# Designing a minibinder for a BON domain-containing protein

The surface that the binder covers is built from helices and neighboring loops, including the start of the target chain. It carries many arginines, with glutamines, histidines and tryptophans among them. The target is a BON domain-containing protein from Rhodobacterales, and the sequence used here may be a single domain of it.

Target sequence: MPRNVWHRLREAEAVTVTRRLPVQFDLEARTEVATTGPVSLTRVAHQVRQDMWRGLQGVRGFSPAVRVELRTGGVCIIAGGRIDGAAPTEATLHRLQRLLESRAHQGRWLRHAALDPSARERGCACT

The binder is a helical minibinder of 88 residues that meets this surface mainly through its second and third helices.

Starting design: QDFEKIYKKLSKKTKELIDDYFDNVEIYIQDMKEARTLEKLQLAFDSIKLNFKFVLKKVKKNKELRKYLKKEFRKSKRLYKKLKKELQ

Modelled complex:
């Protein structure tokens, strides 16, 4: 296959996007983000993976993954992925942690993922 | 400009970068087509611009690839302008 494919795994209250199957978090960071209205979990995941893609260029053997879980009043974001070979460096983990904890990035993720008011009552899980 | 010929010459790492770039942009092209407000449309196009500027920096030495990427970005900008006019 000449192109990489993103796999999307949908659950009732979670979505995972991953470069490779099975989903494996050799590198892992988490954050919880409050939401004010319904959001698309899939769009949050894609926003995070793109920022991770830009921010973690050059990590050898890295196959990214992002999982977003619905929470009361918000979402939990789990980002990182599979690393073939050597374990992730502390510097790499710290960069990912800082990305996930950035309020500016979180705000942009949620604005991209916000559902239109007409879709508000349908919820946002797995859409 | 035959993209397939350009693509075949790329290293594995550059092929992965380009595949990721187009996958990312496709998400935002669909977001632009579905946007019902100028704010949502602008957010999507801003994301296309961000990815485009990033990938151009990563492929500075490949003149043919850069030319092709600029051509594809211009198509996205034209779509944005059309949709912006329709929402106003």
């Amino acid at each position: 296959m000449p192109r990489n494919v993103w796999h999307r795994l949908r659950e009732a209250e979670a979505v995972t996007v991953t470069r490779r199957l099975p989903v494996q978090f050799d590198l892992e960071a988490r954050t919880e983000v409050a939401t004010t209205g319904p959001v698309s979990l899939t769009r949050v995941a894609h926003q995070v993976r793109q920022d991770m893609w830009r921010g973690l260029q050059g990590v050898r053997g890295f196959s990214p993954a992002v999982r977003v879980e619905l929470r009361t009043g918000g979402v939990c974001i789990i980002a990182g992925g599979r690393i073939d070979g050597a374990a992730p460096t502390e510097a790499t983990l710290h960069r990912l942690q800082r990305l996930l904890e950035s309020r500016a990035h979180q705000g942009r993720w949620l604005r991209h993922a916000a559902l239109d008011p007409s879709a508000r009552e349908r919820g946002c899980a797995c859409t | 400009q035959d993209f397939e010929k350009i693509y075949k010459k790329l290293s594995k790492k550059t092929k992965e970068l380009i595949d990721d770039y187009f996958d990312n942009v496709e998400i935002y092209i669909q977001d632009m087509k579905e946007a019902r407000t100028l704010e949502k449309l602008q957010l999507a196009f801003d994301s296309i611009k961000l990815n485009f500027k990033f990938v151009l920096k990563k492929v500075k030495k490949n003149k043919e690839l850069r030319k092709y990427l600029k051509k594809e970005f211009r198509k996205s900008k034209r779509l944005y302008k059309k949709l912006k006019k329709e929402l106003q």

All structures and binding outcomes described here are computed, and none is measured. Each mutant is made from the best design so far, called the working design, and compared with it.

## Where helices 2 and 3 meet the target's helices

The first change is N24R, in binder helix 2, where the asparagine hydrogen-bonds to target R49 and rests against target Q50. Binding after N24R is predicted to be far weaker. The mutant has no reliable placement on the target, so its contacts cannot be described. A likely reason is that arginine brings a long, positively charged side chain up against R49, which is also positive.

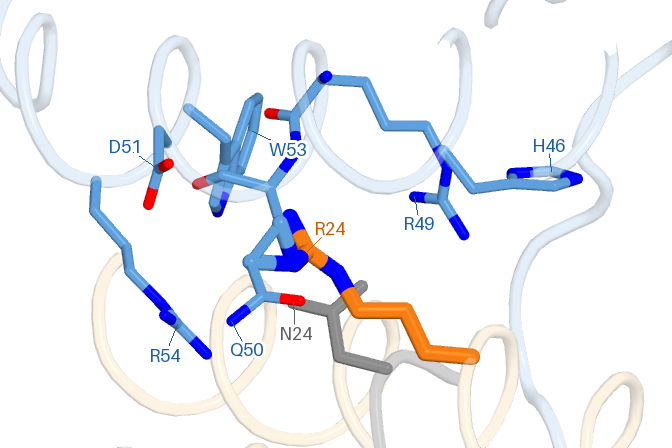
N24R is shown with the old side chain in gray, the new one in orange, and target residues, including R49, Q50 and W53, in blue. Each close-up shows one of several predicted models, with close polar atoms joined by dashes; the text goes by what most predictions agree on, which may be fewer bonds.

One turn along the helix, I27L replaces an isoleucine that lies against target H46. The I27L mutant is predicted to bind about as tightly as the working design, which keeps its isoleucine. Leucine also lies against H46, suggesting that either of these equally large hydrophobic side chains can cover the histidine ring.

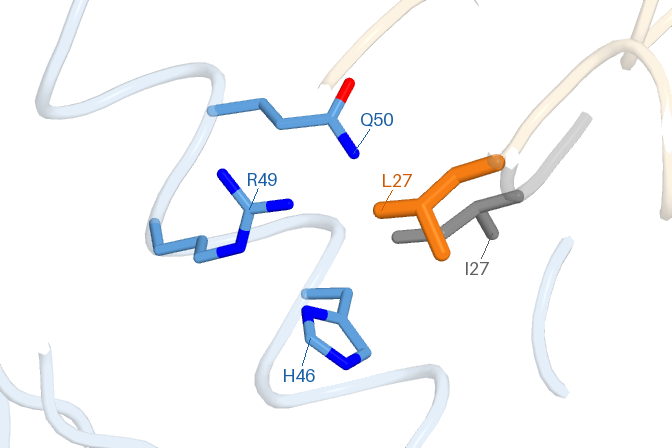
I27L is shown beside target H46, R49 and Q50.

In binder helix 3, N51H replaces an asparagine that hydrogen-bonds to target R54. In the prediction, N51H seems highly unfavorable to binding. No trustworthy bound structure emerges. Histidine can form hydrogen bonds too, but its ring is bulkier than an amide and may not fit where it could reach R54 in the same way.

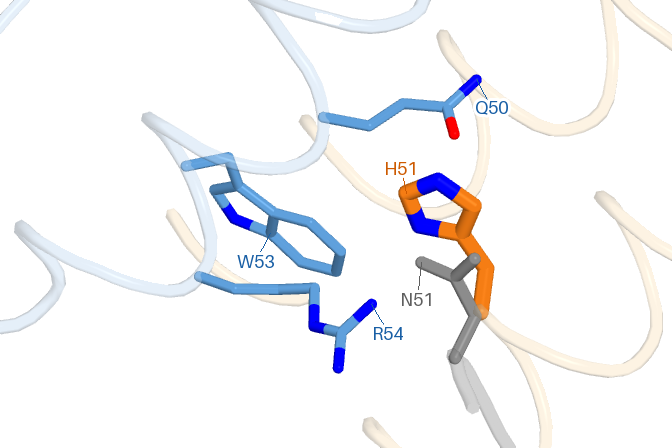
N51H is shown with target Q50, W53 and R54.

Earlier in the same helix, L43H changes a leucine that leans on target R111 and H112. Computed binding after L43H is much weaker, and the binder's position becomes uncertain. Leucine probably suits the nonpolar part of the arginine side chain and the face of the histidine ring, which a more polar replacement would cover less well.

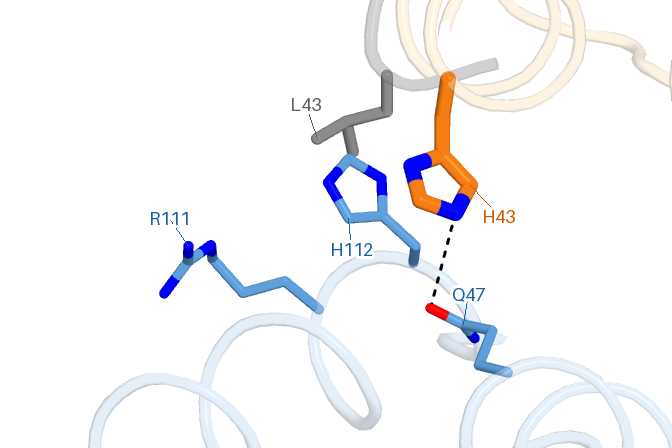
L43H is shown near target Q47, R111 and H112.

Back in helix 2, D31K reverses the charge of an aspartate that forms a salt bridge with target R43. The D31K mutant is expected to bind far less tightly than the working design. It cannot be placed with confidence, but the chemistry suggests a double cost: the attraction to R43 disappears, and repulsion takes its place.

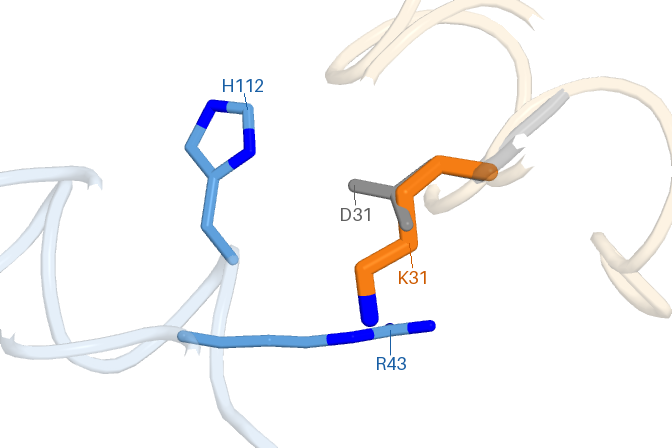
D31K is laid onto the earlier design's pose, with target R43 and H112.

I27V returns to the binder isoleucine that touches target H46. Placed in the working design, it appears unfavorable to predicted binding, and the arrangement of the complex is unresolved. Valine branches like isoleucine but has one carbon fewer. Since leucine is tolerated, size and reach probably matter more here than the branching pattern.

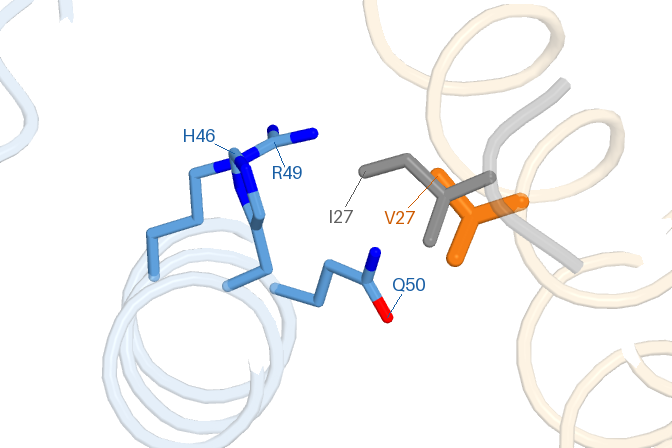
I27V is shown beside target H46, R49 and Q50.

## The edge beside target N4

The working design is still the starting sequence. E16I replaces a helix 2 glutamate that only grazes target N4. Modelled binding after E16I is weaker. Isoleucine makes the same marginal contact, and binder F3 gains a contact with target M1. These contacts do not explain the loss.

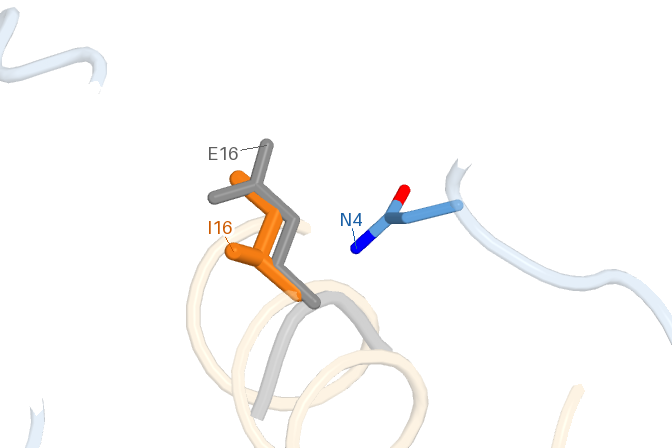
E16I is shown with target N4.

E16L puts leucine in place of that same glutamate beside target N4. The resulting complex is predicted to be about as tight as that of the working design, and the change is not kept. Leucine reaches target W53, while binder D20 moves its salt bridge from target R19 to R49. Binder E34 loses its salt bridge to target R43, and binder L50 loses contact with target R54. The gains and losses may cancel. Leucine also suits a helix better than isoleucine does, which could help explain why the two mutants differ.

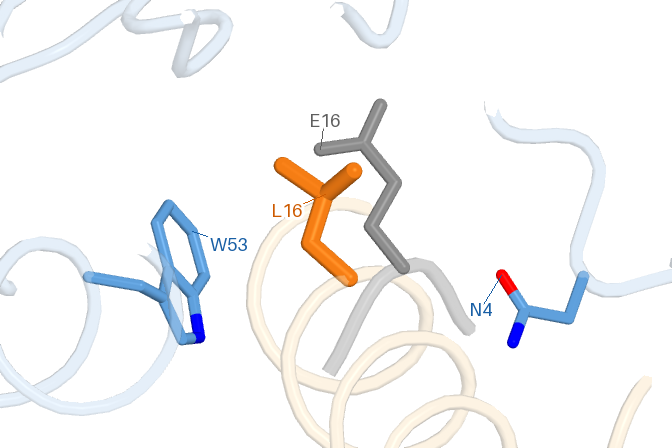
E16L is shown with target N4 and W53.

## Around target W53 and R54, and out to the rim

L50W enlarges a helix 3 leucine that sits against target R54. The prediction suggests that L50W is favorable to binding, and it enters the working design. Tryptophan keeps the contact with R54. Elsewhere, binder D20 trades its salt bridge with target R19 for one with R49, and binder F54 loses contact with target W53. A plausible source of the gain is the broad aromatic ring, which can offer arginine both more packing surface and a cation–π attraction.

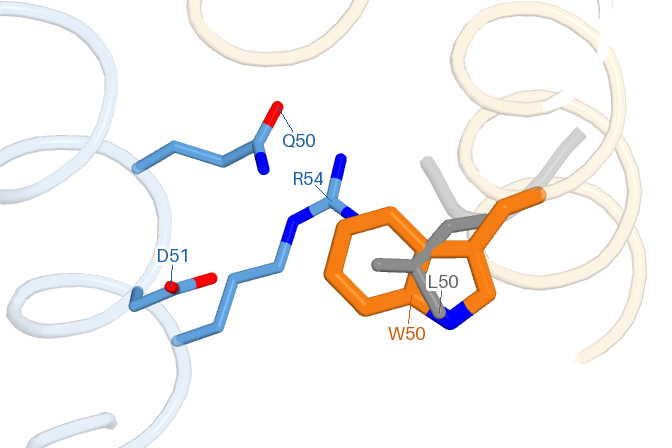
L50W is shown with target Q50, D51 and R54.

R36K lies in the binder loop between helices 2 and 3, where arginine contacts target D116 and hydrogen-bonds to target S118. Binding after R36K is predicted to be weaker, so arginine stays. Lysine only brushes D116 and makes no bond to S118. Binder N51 also loses its hydrogen bond to target R54, although binder D20 regains its salt bridge to target R19. Because the charge is unchanged, the difference probably comes from arginine's longer reach and its several hydrogen-bond donors.

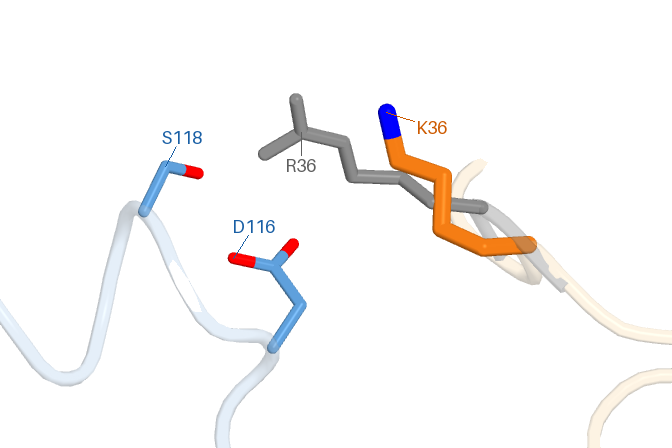
R36K is shown with target D116 and S118.

N24L revisits the binder asparagine that hydrogen-bonds to target R49 and touches target Q50. The N24L mutant is predicted to bind far more tightly than the working design, and the change is carried forward with L50W. Leucine gives up the hydrogen bond and nestles against target R49, Q50 and W53.

Its neighbors adjust as well. Binder Y21 now contacts target W53, and binder D20 hydrogen-bonds to target W6 while switching its salt bridge from target R49 to R19. Binder D23 loses a salt bridge to that same R19. The tryptophan ring and the carbon chains of R49 and Q50 seem to form a hydrophobic site, which would explain why leucine and arginine fare so differently at position 24. Polar residues can still present nonpolar surfaces.

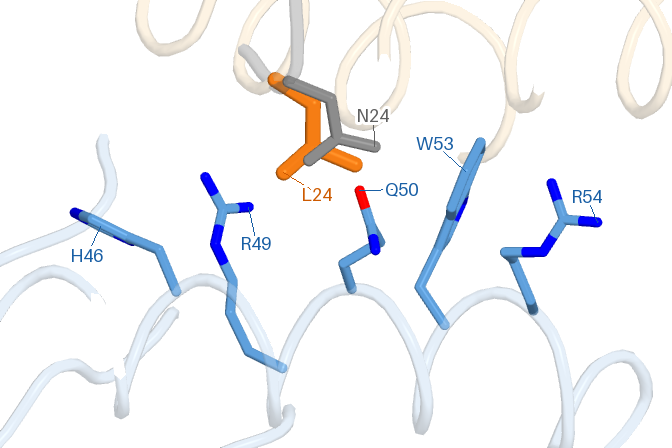
N24L is shown among target H46, R49, Q50, W53 and R54.

D19Y changes a helix 2 aspartate that, in the working design, makes only glancing contact with target P2, R3 and R19. It seems largely inconsequential for computed binding and is not adopted. Tyrosine lies against target N4 and V5, and binder D20 adds packing against target W6. Extra contact with this possibly flexible end of the target may be worth little.

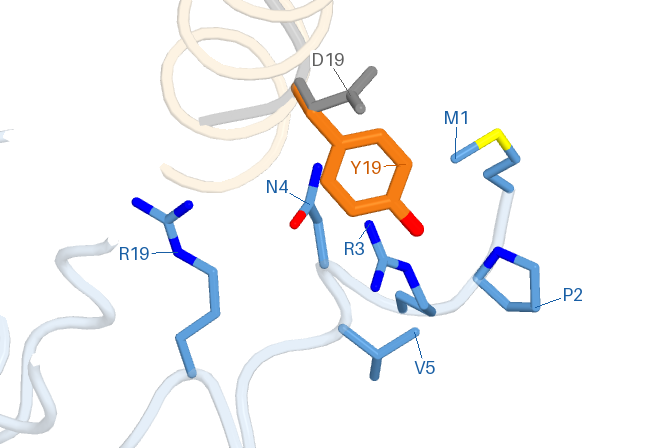
D19Y is shown with target M1 through V5 and R19.

Near the start of helix 3, E39Y replaces a glutamate with no consistent target contact. Predicted binding after E39Y is far weaker. Tyrosine scarcely reaches target R111, while contacts disappear elsewhere: binder E34 loses its salt bridge to target R43, and binder W50 and V55 lose their packing against target R108 and W53, respectively. The glutamate may help through longer-range attraction to this arginine-rich surface, or the tyrosine may shift how the binder sits. The local contacts cannot settle the question.

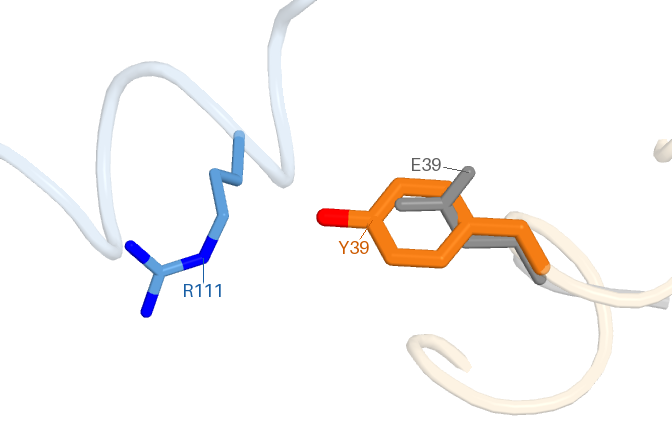
E39Y is shown with target R111.

W50Y changes the binder tryptophan, which by now rests against target Q50, R54 and R108 and has a backbone hydrogen bond to R54. The W50Y mutant is expected to bind about as tightly as the working design, so tryptophan remains. Tyrosine keeps these contacts except the one with R108, and adds another hydrogen bond to R54. Taken with L50W, this suggests that the useful feature is an aromatic ring beside the arginine.

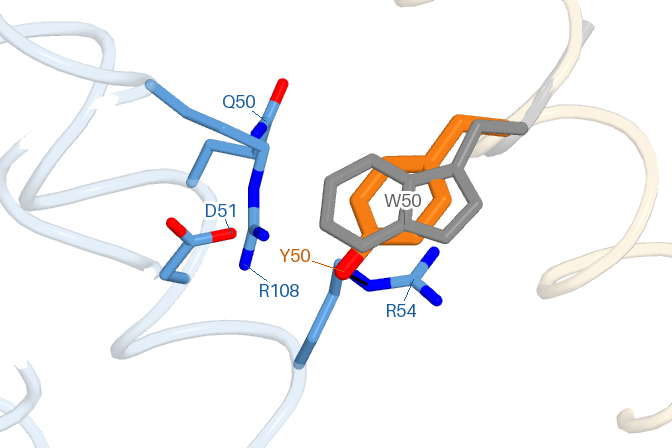
W50Y is shown with target Q50, D51, R54 and R108.

In helix 2, Y21T replaces the tyrosine that now touches target W53. The prediction makes Y21T look strongly unfavorable to binding and yields no dependable structure of the complex. Threonine is probably too short to replace the ring against W53, and its branching close to the backbone may also destabilize the helix.

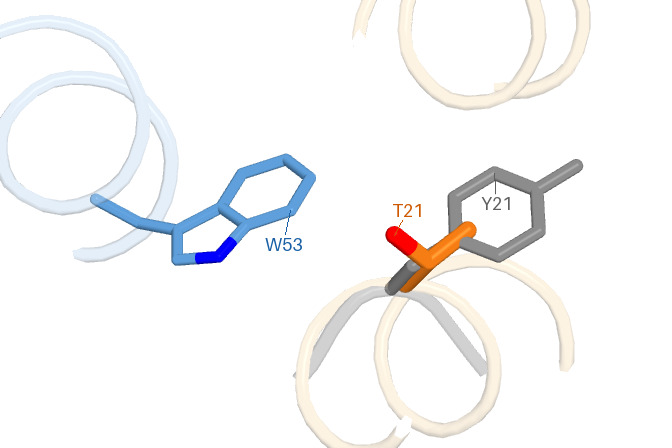
Y21T is laid onto the earlier design's pose, with target W53.

Next door, D20K replaces an aspartate that hydrogen-bonds to target W6, forms a salt bridge with target R19, and lies against both R19 and target W53. Modelled binding after D20K is far weaker, and the binder has no well-defined position. Lysine cannot accept a hydrogen bond from tryptophan as aspartate can, and it would repel R19, so it probably disrupts both interactions at once.

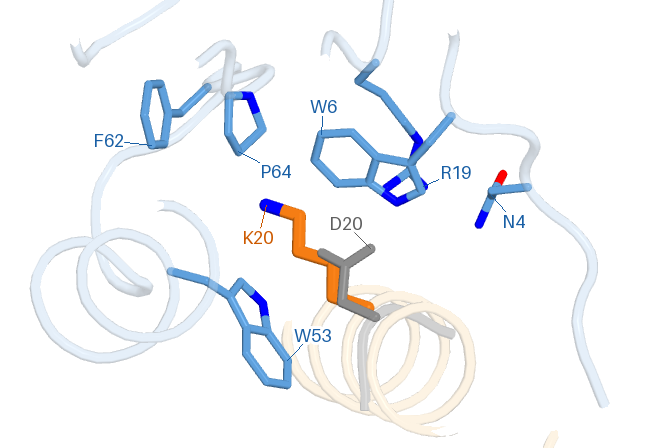
D20K is shown among target residues including W6, R19 and W53.

## The whole interface

The best design overall is N24L+L50W, which is predicted to bind far more strongly than the starting design and has a confidently modelled interface.

Final design: QDFEKIYKKLSKKTKELIDDYFDLVEIYIQDMKEARTLEKLQLAFDSIKWNFKFVLKKVKKNKELRKYLKKEFRKSKRLYKKLKKELQ

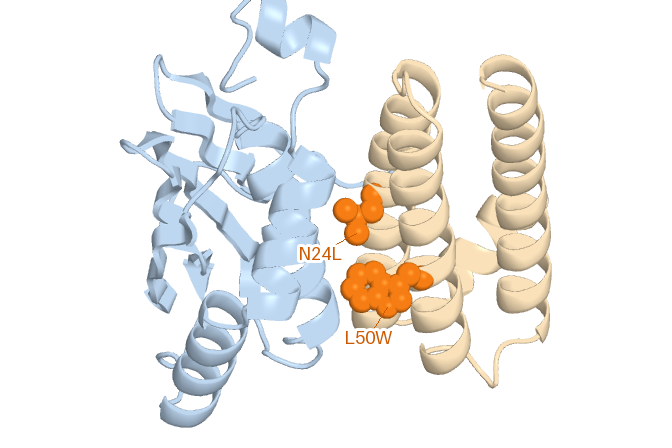
The whole final complex is shown with the target in pale blue, the binder in pale orange, and the side chains changed by N24L+L50W as orange spheres.

The predictions favor a binder that covers target R49, Q50, W53 and R54 with hydrophobic and aromatic side chains. On the binder, that means leucine at 24, tyrosine at 21, and tryptophan or tyrosine at 50, with asparagine kept at 51 for hydrogen bonding. They also favor isoleucine or leucine at 27 against target H46, and leucine at 43 against target R111.

Around this center, the predictions favor specific polar partners: aspartate at binder position 20 for target W6 and R19, aspartate at 31 for target R43, and arginine at 36 for target S118. Glutamate is preferred to tyrosine at 39, even without a steady contact. Binder Y28, E34, K40, S47 and F54 also contact the target, but no mutant tests them.

The changes to avoid, by these predictions, are positive charges at binder positions 20, 24 and 31, smaller side chains at 21 and 27, histidine at 43 or 51, lysine at 36, and isoleucine at 16. Adding contact at the edge, with leucine at 16 or tyrosine at 19, brings no clear predicted gain.